Engineer: The site is a mostly helical surface where acidic side chains lie among aromatic and aliphatic ones. How does a binder cover the greasy parts without leaving carboxylates buried and unpaired? The target is an Immunity protein 30 domain-containing protein from Bacillaceae.

Target sequence: MKLNAEVYRLGLLIGFFSIQEVIIWADTLIEQLDKPPYEIIMLSLSSKDDICTVERKLSEIKGEYDTELLPKIIMGLMNDYLHDKENTGRVIKSLEQLLKYLPSNDDEIESEIHFLSDGYYLAHQNIYGEEQEVLDNLRVFLQQFRGYTCYKGASIVKD

The binder is a nanobody, numbered sequentially rather than by an antibody scheme.

Starting sequence: QVQLVESGGGLVQAGGSLRLSCAASGRTSKVKHMGWFRQAPGKERDIVAAISLSYGLTYYADSVKGRFTISRDNAKNTVYLQMNSLKPEDTAVYYCNAGKGLGIRDDGDVSWGQGTQVTVSS

Predicted starting complex, target first:
């Protein structure tokens, strides 16, 4: 539960998730749990809250989590979004924002995000290249994280 | 410091082939990407191709797509540019670079080679 809450919190911060997606997650937990935590119930009531308020509510969910997993889970979810090529720009922009939150020892991941962002800039401005080539490279890079999406599917059982 | 040593340039007839090499040495631990740029007389330096050393991702300029292939040799810290079906408009000084990303948005640490002349006669 705490891990998934932190995934949604980071996803909001980088513009990858919306408040509505957070509410849907909370509502799903309320339907599936016999005794949903107070914090999840309060989160489901966020339809009129701003992002800062929802982020704070997410941060108040109790538990421990592995901070090194967060960027990997987010990138795994981004990989799922690329089945629709219309999401290429959204994923690139969210990856650029994710740079602020990466562990300091991920120089290779940082470099690849810069490489992909530069390629998108060239293609999107019609300077060089095609957006399809950026999408193909983005898929090759992100596929290494596809195994991390099962954490989202397992959130009901426990953290 | 990263040093880049280019080789393989020369004079070739239209329709011919050349293979450029760029060997990186020195402090290569931070070199994640390498690429080729070219500059014709009176023109700006333009990207030709680039490759990710870790993941093998590639980019090509539209004008060289299908004719040029960038590749890497991980053991030698060397990248290659195989140039086929050369045209007179490919005539330029070809520069190797190494650093972050594609080297098109100046974020610092990009090292350049000395350049190698490629001349394609008609």
């Amino acid at each position: 539960m705490k891990l998934n809450a932190e995934v949604y919190r980071l996803g909001l911060l980088i513009g990858f998730f919306s408040i509505q997606e957070v509410i849907i997650w909370a509502d799903t937990l309320i339907e599936q749990l016999d005794k949903p935590p107070y914090e999840i119930i309060m989160l489901s009531l966020s339809s009129k809250d701003d992002i800062c308020t929802v982020e704070r509510k997410l941060s108040e969910i109790k538990g421990e989590y592995d901070t090194e997993l967060l960027p990997k889970i987010i990138m795994g979810l981004m990989n799922d979004y690329l089945h629709d090529k219309e999401n290429t720009g959204r994923v690139i922009k969210s990856l650029e924002q994710l740079l602020k939150y990466l562990p300091s020892n991920d120089d290779e991941i940082e470099s690849e995000i810069h490489f992909l962002s530069d390629g998108y800039y060239l293609a999107h401005q019609n300077i060089y290249g095609e957006e399809q080539e950026v999408l193909d490279n983005l898929r090759v890079f992100l596929q290494q994280f596809r195994g991390y999406t099962c954490y989202k599917g397992a959130s009901i059982v426990k953290d | 410091q990263v040093q880049l040593v280019e080789s393989g340039g020369g004079l070739v007839q239209a329709g011919g082939s050349l293979r450029l090499s760029c060997a990186a040495s020195g402090r290569t631990s931070k070199v994640k990407h390498m690429g080729w740029f070219r500059q014709a007389p009176g023109k700006e330096r333009d990207i030709v191709a680039a490759i990710s050393l870790s993941y093998g991702l590639t980019y090509y300029a539209d004008s060289v797509k299908g004719r040029f292939t960038i590749s890497r040799d991980n053991a030698k810290n060397t990248v290659y540019l195989q140039m086929n079906s050369l045209k007179p408009e490919d005539t330029a000084v070809y520069y190797c670079n190494a650093g972050k990303g594609l080297g098109i948005r100046d974020d610092g640490d990009v090292s350049w080679g000395q350049g190698t002349q490629v001349t394609v006669s008609s």

Analyst: All the structures and binding effects here come from computation, not measurement.

Engineer: The binder's Leu57, in CDR2, rests against the target's Phe115, Asn137 and Val140. How does Leu57 to Val compare with the start?

Analyst: It probably underperforms, so Leu stays. The candidate has no reliable pose, which leaves the cause unclear.

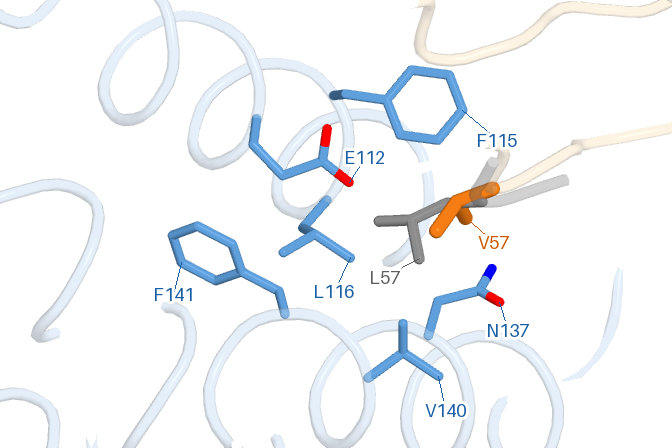
Leu57 to Val near the target's Phe115, Asn137 and Val140, with the old side chain gray, the new one orange and target residues blue. Each close-up shows one of several predicted models, with close polar atoms joined by dashes; the description keeps to bonds found in a majority of the models.

Engineer: The binder's Ser52, also in CDR2, hydrogen-bonds to the target's Glu112. What does Ser52 to Arg do to the favourability of binding?

Analyst: It is predicted to fall sharply, and Ser stays. No trustworthy pose emerges. Arg could complement the acid in charge, but may simply be too large here.

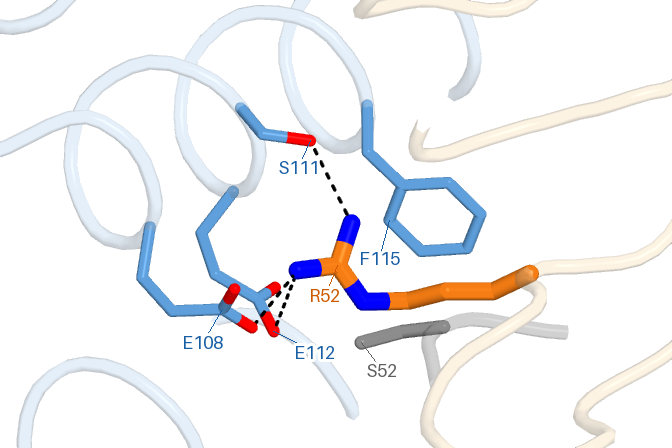
Ser52 to Arg near the target's Glu108, Ser111, Glu112 and Phe115.

Engineer: Gly101 in the binder's CDR3 only grazes the target's Ser111, His114, Phe115 and Asp118. Would Gly101 to Arg make a poorer binder?

Analyst: No, a far better one in the predictions, and it becomes the best design so far. Arg101 forms a salt bridge with Asp118, and both packs against and hydrogen-bonds to His114. It likely fills unused space while pairing with a carboxylate.

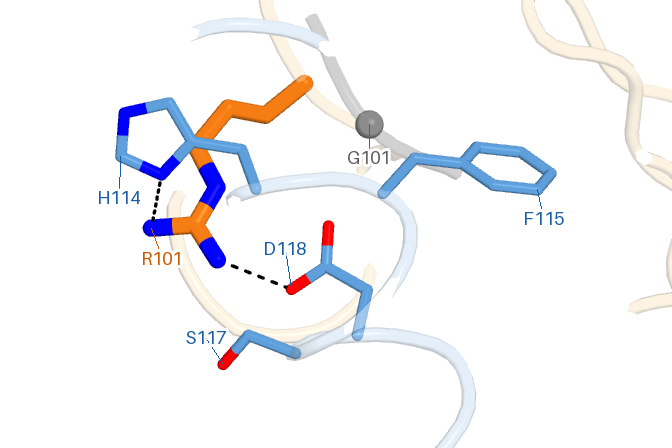
Gly101 to Arg near the target's His114, Phe115 and Asp118.

Engineer: With Arg101 in place, the binder's Ser52 bonds to Glu112 and lies against the target's Phe115. How does Ser52 to Thr compare?

Analyst: It probably underperforms by a wide margin and is dropped. Thr keeps the hydrogen bond and packs on both residues, so its contacts don't explain the loss. Its extra methyl may crowd a tight spot.

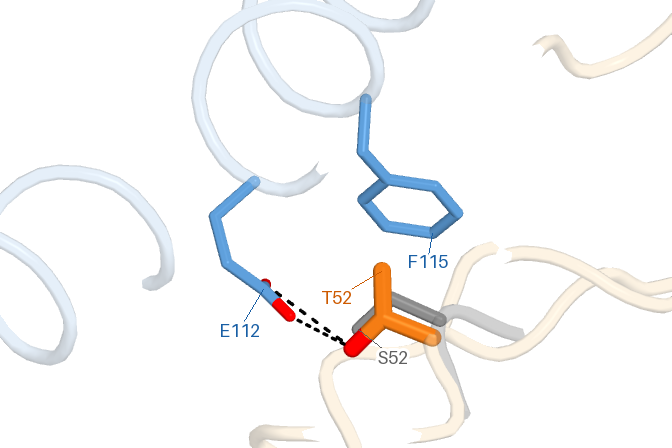
Ser52 to Thr beside the target's Glu112 and Phe115.

Engineer: The binder's Lys32, in CDR1, touches the target's Ser111, while Tyr59 in CDR2 contacts Phe115, Gly119, Tyr128, Val134 and Asn137. How is binding affected by Lys32 to Tyr with Tyr59 to Ser?

Analyst: Its predicted favourability rises, and both substitutions join the best design so far. Tyr32 lies against the target's Asp107 and Ser111. Ser59 hydrogen-bonds to the target's Tyr128, as does the backbone of the binder's Ala50, and the framework's Lys65 gains a salt bridge with the target's Glu130. A smaller residue 59 may let that target loop settle closer, but neither substitution can be credited alone.

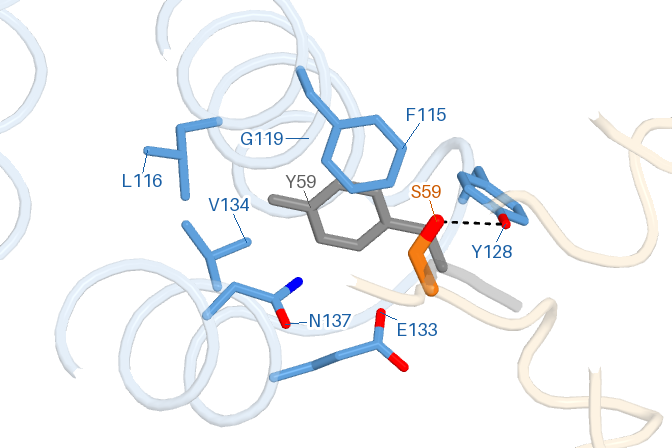
Tyr59 to Ser near the target's Phe115, Tyr128, Val134 and Asn137.

Engineer: The binder's Ser52 still meets Glu112 and Phe115. Would Ser52 to Ile weaken this design?

Analyst: Yes, the expected binding is much poorer, so Ser remains. Ile packs on both but cannot hydrogen-bond, and the binder's Tyr55 loses contact with the target's Phe141. Since Thr keeps the bond and also fares badly, bulk seems a likelier common cause than polarity alone.

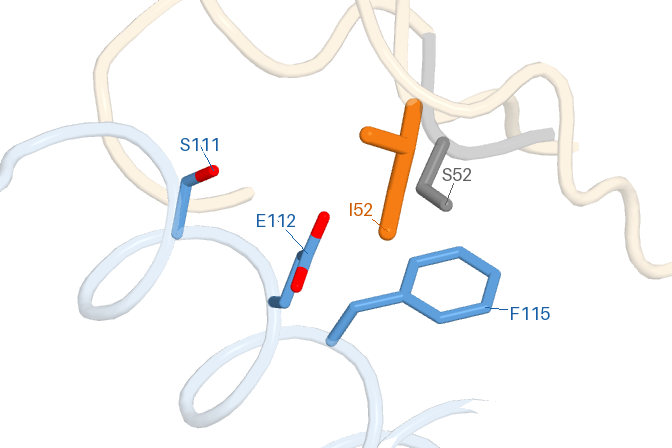
Ser52 to Ile near the target's Ser111, Glu112 and Phe115.

Engineer: In CDR2, Tyr55 packs against the target's Glu112, Phe141 and Gln144, hydrogen-bonding to Gln144 and, through its backbone, to Glu112. Leu57 covers Phe115, Leu116, Asn137 and Val140. How does Tyr55 to Phe with Leu57 to Ser compare?

Analyst: It probably matches the best design so far, which stands. Phe55 keeps ring contact with Glu112 and Phe141 but loses those hydrogen bonds. Ser57 makes its own bond to Glu112, perhaps offsetting the lost packing.

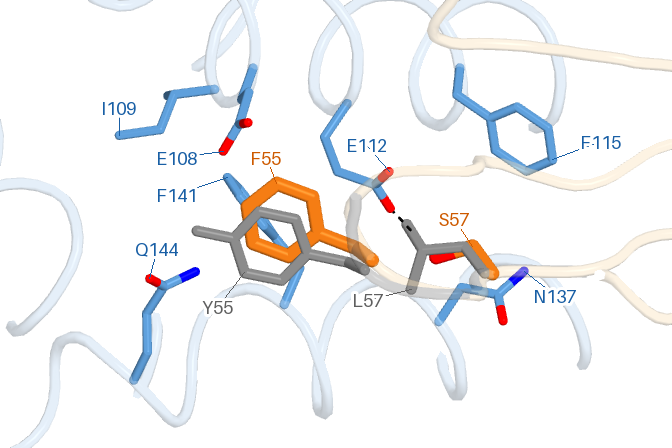
Tyr55 to Phe and Leu57 to Ser near the target's Glu112, Phe115, Phe141 and Gln144.

Engineer: The binder's Ser54, in CDR2, touches the target's Glu108 and Glu112. What happens to binding with Ser54 to Lys plus Leu57 to Ser, at the Phe115 patch?

Analyst: Predicted favourability is about unchanged, and neither is kept. Lys54 forms a salt bridge with Glu108, while Ser57 touches only Asn137. An ion pair may earn little if water already solvates both charges.

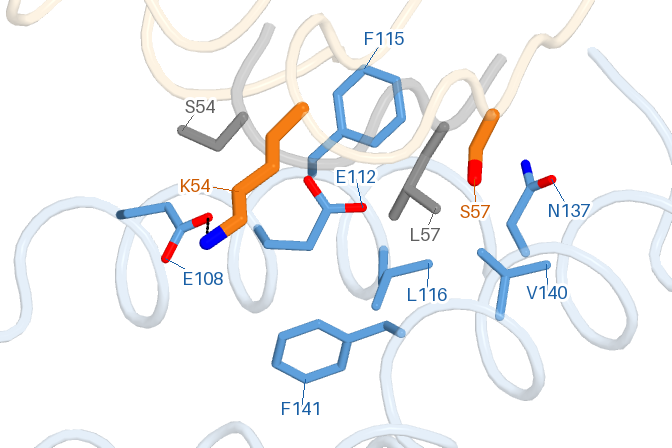
Ser54 to Lys and Leu57 to Ser near the target's Glu108, Glu112, Phe115 and Asn137.

Engineer: Suppose Leu57 to Ser comes alone, replacing the binder side chain that spans Phe115, Leu116, Asn137 and Val140. Is the binder poorer?

Analyst: No, it is modelled as about equally good, and Leu stays. Ser bonds to Glu112 and still touches Phe115 and Asn137. Polar contact apparently can replace some hydrophobic packing, and the earlier result with Val is unlikely to reflect smaller size alone.

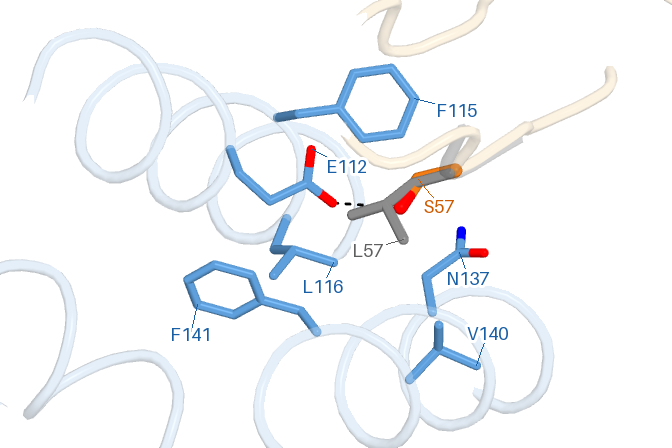
Leu57 to Ser near the target's Glu112, Phe115, Asn137 and Val140.

Engineer: Take the binder's Tyr55, against Phe141 and Gln144, and Leu57, against Phe115 and Val140. How does Tyr55 to Phe with Leu57 to Asn fare?

Analyst: It probably falls far short and is set aside. Phe55 loses Gln144, and Asn57 bonds to Glu112 but leaves Phe115 and Val140. The binder's Ser52 also loses Phe115. Phe55 is tolerated beside Ser57, so Asn or the combination may be responsible.

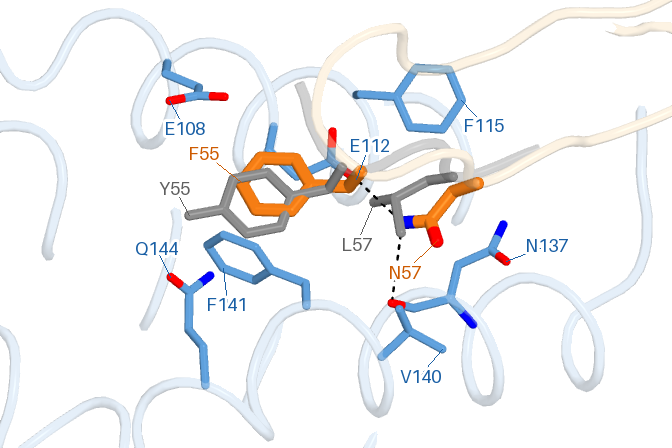
Tyr55 to Phe and Leu57 to Asn near the target's Glu112, Phe115, Phe141 and Gln144.

Engineer: Ile104 in the binder's CDR3 rests on the target's Leu122, and Ser52 bonds to Glu112. How does Ser52 to Asn with Ile104 to Trp affect binding?

Analyst: Computed favourability goes down, so both are dropped. Asn52 hydrogen-bonds to Ser111 instead of Glu112, and Trp104 contacts Asp118 as well as Leu122. The loss fits a preference for a small residue 52, though Trp could contribute.

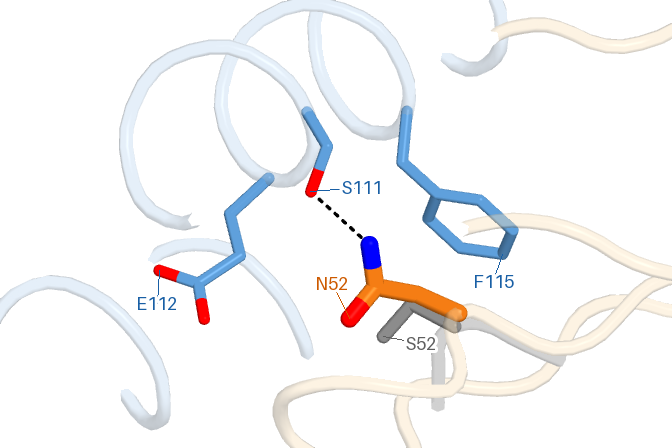
Ser52 to Asn near the target's Ser111, Glu112 and Phe115.

Engineer: Thr58 in the binder's CDR2 makes a backbone hydrogen bond to the target's Asn137. Would Thr58 to Ser make a poorer binder?

Analyst: No, predicted binding is much as before, and Thr stays. The backbone bond persists, suggesting that the methyl matters little.

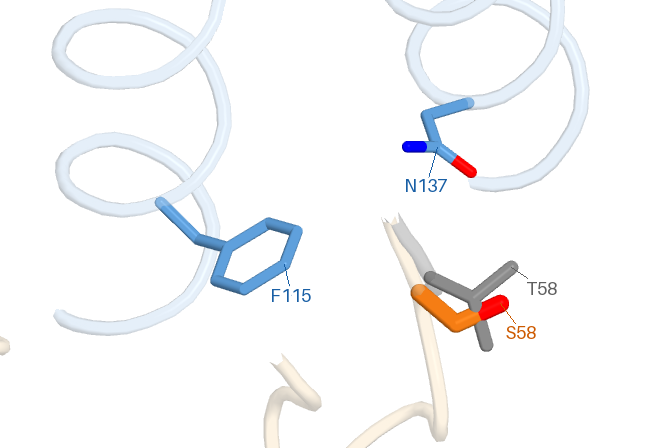
Thr58 to Ser near the target's Phe115 and Asn137.

Engineer: The binder's Ser59 packs on the target's Tyr128 and bonds to it through both backbone and side chain. How does Ser59 to Asn compare?

Analyst: It probably performs about equally, so Ser is retained. Asn preserves those bonds and also touches Phe115 and Glu133. Either small polar residue seems able to serve Tyr128.

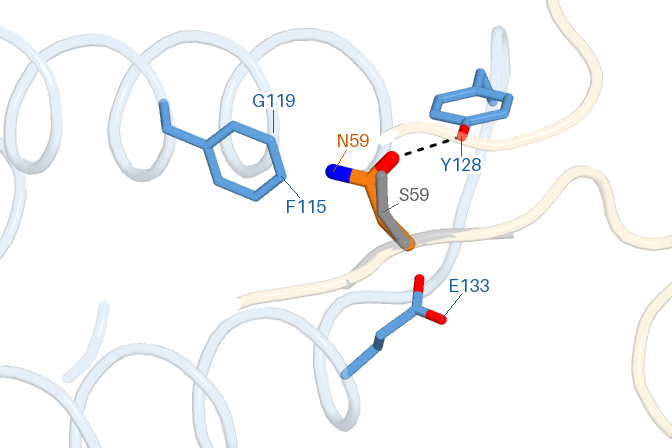
Ser59 to Asn near the target's Phe115, Tyr128 and Glu133.

Engineer: In CDR2, Leu53 has no lasting target contact, and Ser54 touches Glu108 and Glu112. What do Leu53 to Lys and Ser54 to Asp do to binding?

Analyst: The predictions show essentially no change, and neither carries forward. Lys53 only brushes Glu112. Asp54 sits near both glutamates, which should be repulsive, but its backbone bonds to Glu112. Water or the neighbouring Lys may soften the repulsion.

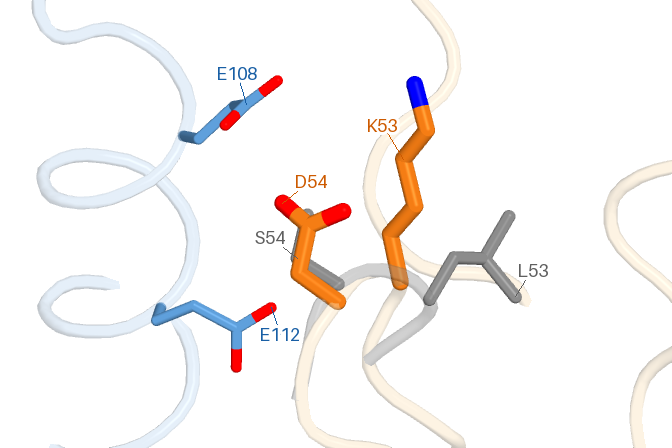
Leu53 to Lys and Ser54 to Asp near the target's Glu108 and Glu112.

Engineer: Lys100 in the binder's CDR3 makes no steady contact, and Leu57 lies on the Phe115 patch. Would Leu57 to Asn with Lys100 to His weaken binding?

Analyst: No, it is expected to be about as good, and the best design so far stands. Asn57 bonds to Glu112 and the backbone of Asn137, and touches Val140. His100 meets Asp107 and Ser111. So Asn57 can be accommodated, though whether retaining Tyr55 or adding His100 allows that is unresolved.

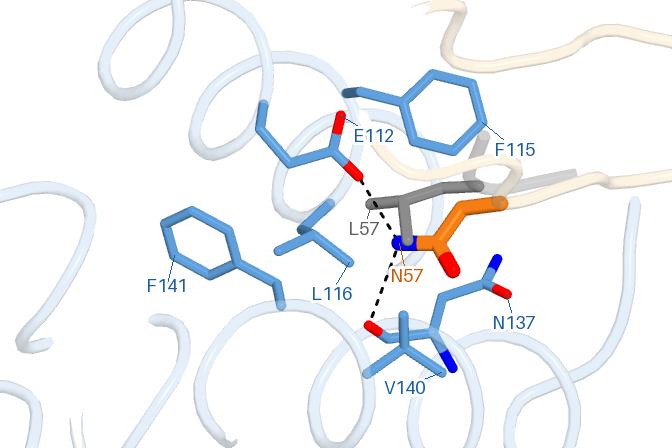
Leu57 to Asn near the target's Glu112, Phe115, Asn137 and Val140.

Engineer: How does Ser54 to Thr compare, at the binder position touching Glu108 and Glu112?

Analyst: It probably matches, so Ser stays. Thr packs on Glu108 and hydrogen-bonds to Glu112. Position 54 seems to have room for the methyl that position 52 does not tolerate.

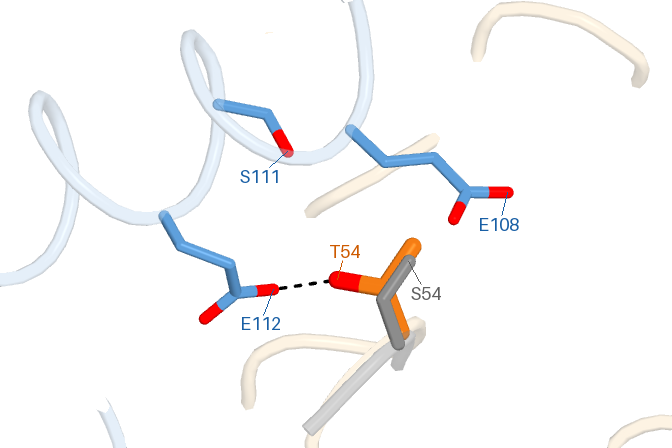
Ser54 to Thr near the target's Glu108, Ser111 and Glu112.

Engineer: The binder's Leu57 covers Phe115, Leu116, Asn137 and Val140, and Thr58 holds Asn137 through its backbone. How is binding affected by Leu57 to Trp with Thr58 to Met?

Analyst: Predicted favourability drops steeply, and both are discarded. Trp57 keeps most of the packing and bonds to Glu112, but Met58 loses the Asn137 bond and Tyr55 stops packing on Gln144. The added bulk may displace CDR2, though the two substitutions cannot be separated.

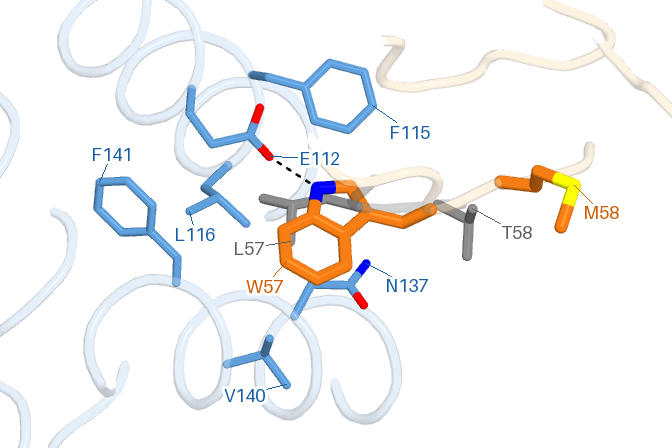
Leu57 to Trp and Thr58 to Met near the target's Glu112, Phe115, Asn137 and Val140.

Engineer: Arg105 in the binder's CDR3 forms a salt bridge with the target's Asp118 and packs on Tyr121, while Ser54 touches Glu108 and Glu112. Would Ser54 to Lys with Arg105 to Met make a poorer binder?

Analyst: No, it is computed to be about as good, and neither is adopted. Lys54 pairs with Glu108, and Met105 packs on Asp118 and Leu122. Arg101 may already satisfy Asp118, making another positive charge there dispensable.

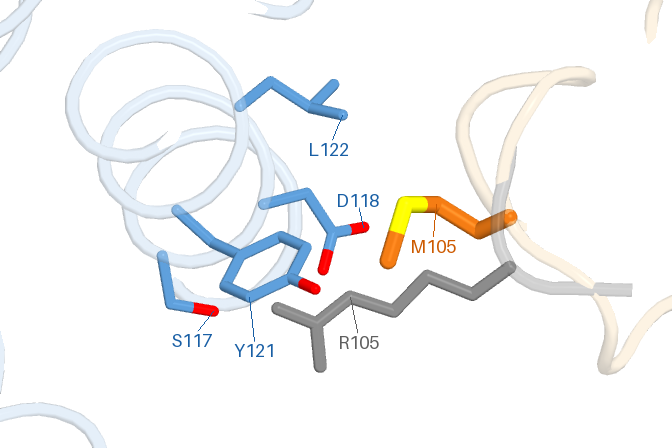
Arg105 to Met near the target's Asp118, Tyr121 and Leu122.

Engineer: Which design is best overall?

Analyst: The one carrying Lys32 to Tyr, Tyr59 to Ser and Gly101 to Arg. It is predicted to bind far better than the start, with a confidently modelled interface.

Final sequence: QVQLVESGGGLVQAGGSLRLSCAASGRTSKVYHMGWFRQAPGKERDIVAAISLSYGLTSYADSVKGRFTISRDNAKNTVYLQMNSLKPEDTAVYYCNAGKRLGIRDDGDVSWGQGTQVTVSS

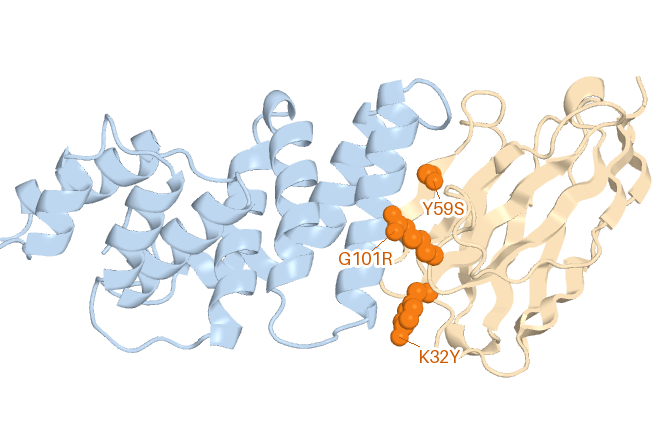
The final complex, with the target pale blue, the binder pale orange and side chains that differ from the start as orange spheres.

Engineer: What does this target want from a binder?

Analyst: The predictions most clearly favor Arg at binder position 101, reaching the target's His114 and Asp118, and a small Ser at 52, between Glu112 and Phe115. They also favor Tyr32 against Asp107 and Ser111 together with a small polar residue 59, Ser or Asn, bonding to Tyr128.

The rest of CDR2 supplies an aromatic ring at 55 against Phe141, Leu or Ser at 57 over Phe115, and Thr or Ser at 58 with its backbone bonded to Asn137. Position 54 accepts varied polar side chains, and a positive charge there brings no evident gain. The predictions argue against larger residues at 52, Val at 57, Phe55 with Asn57, and Trp57 with Met58. Even at this acidic site, they favor a positive charge only where it has room to fit and, it seems, a carboxylate still in need of a partner.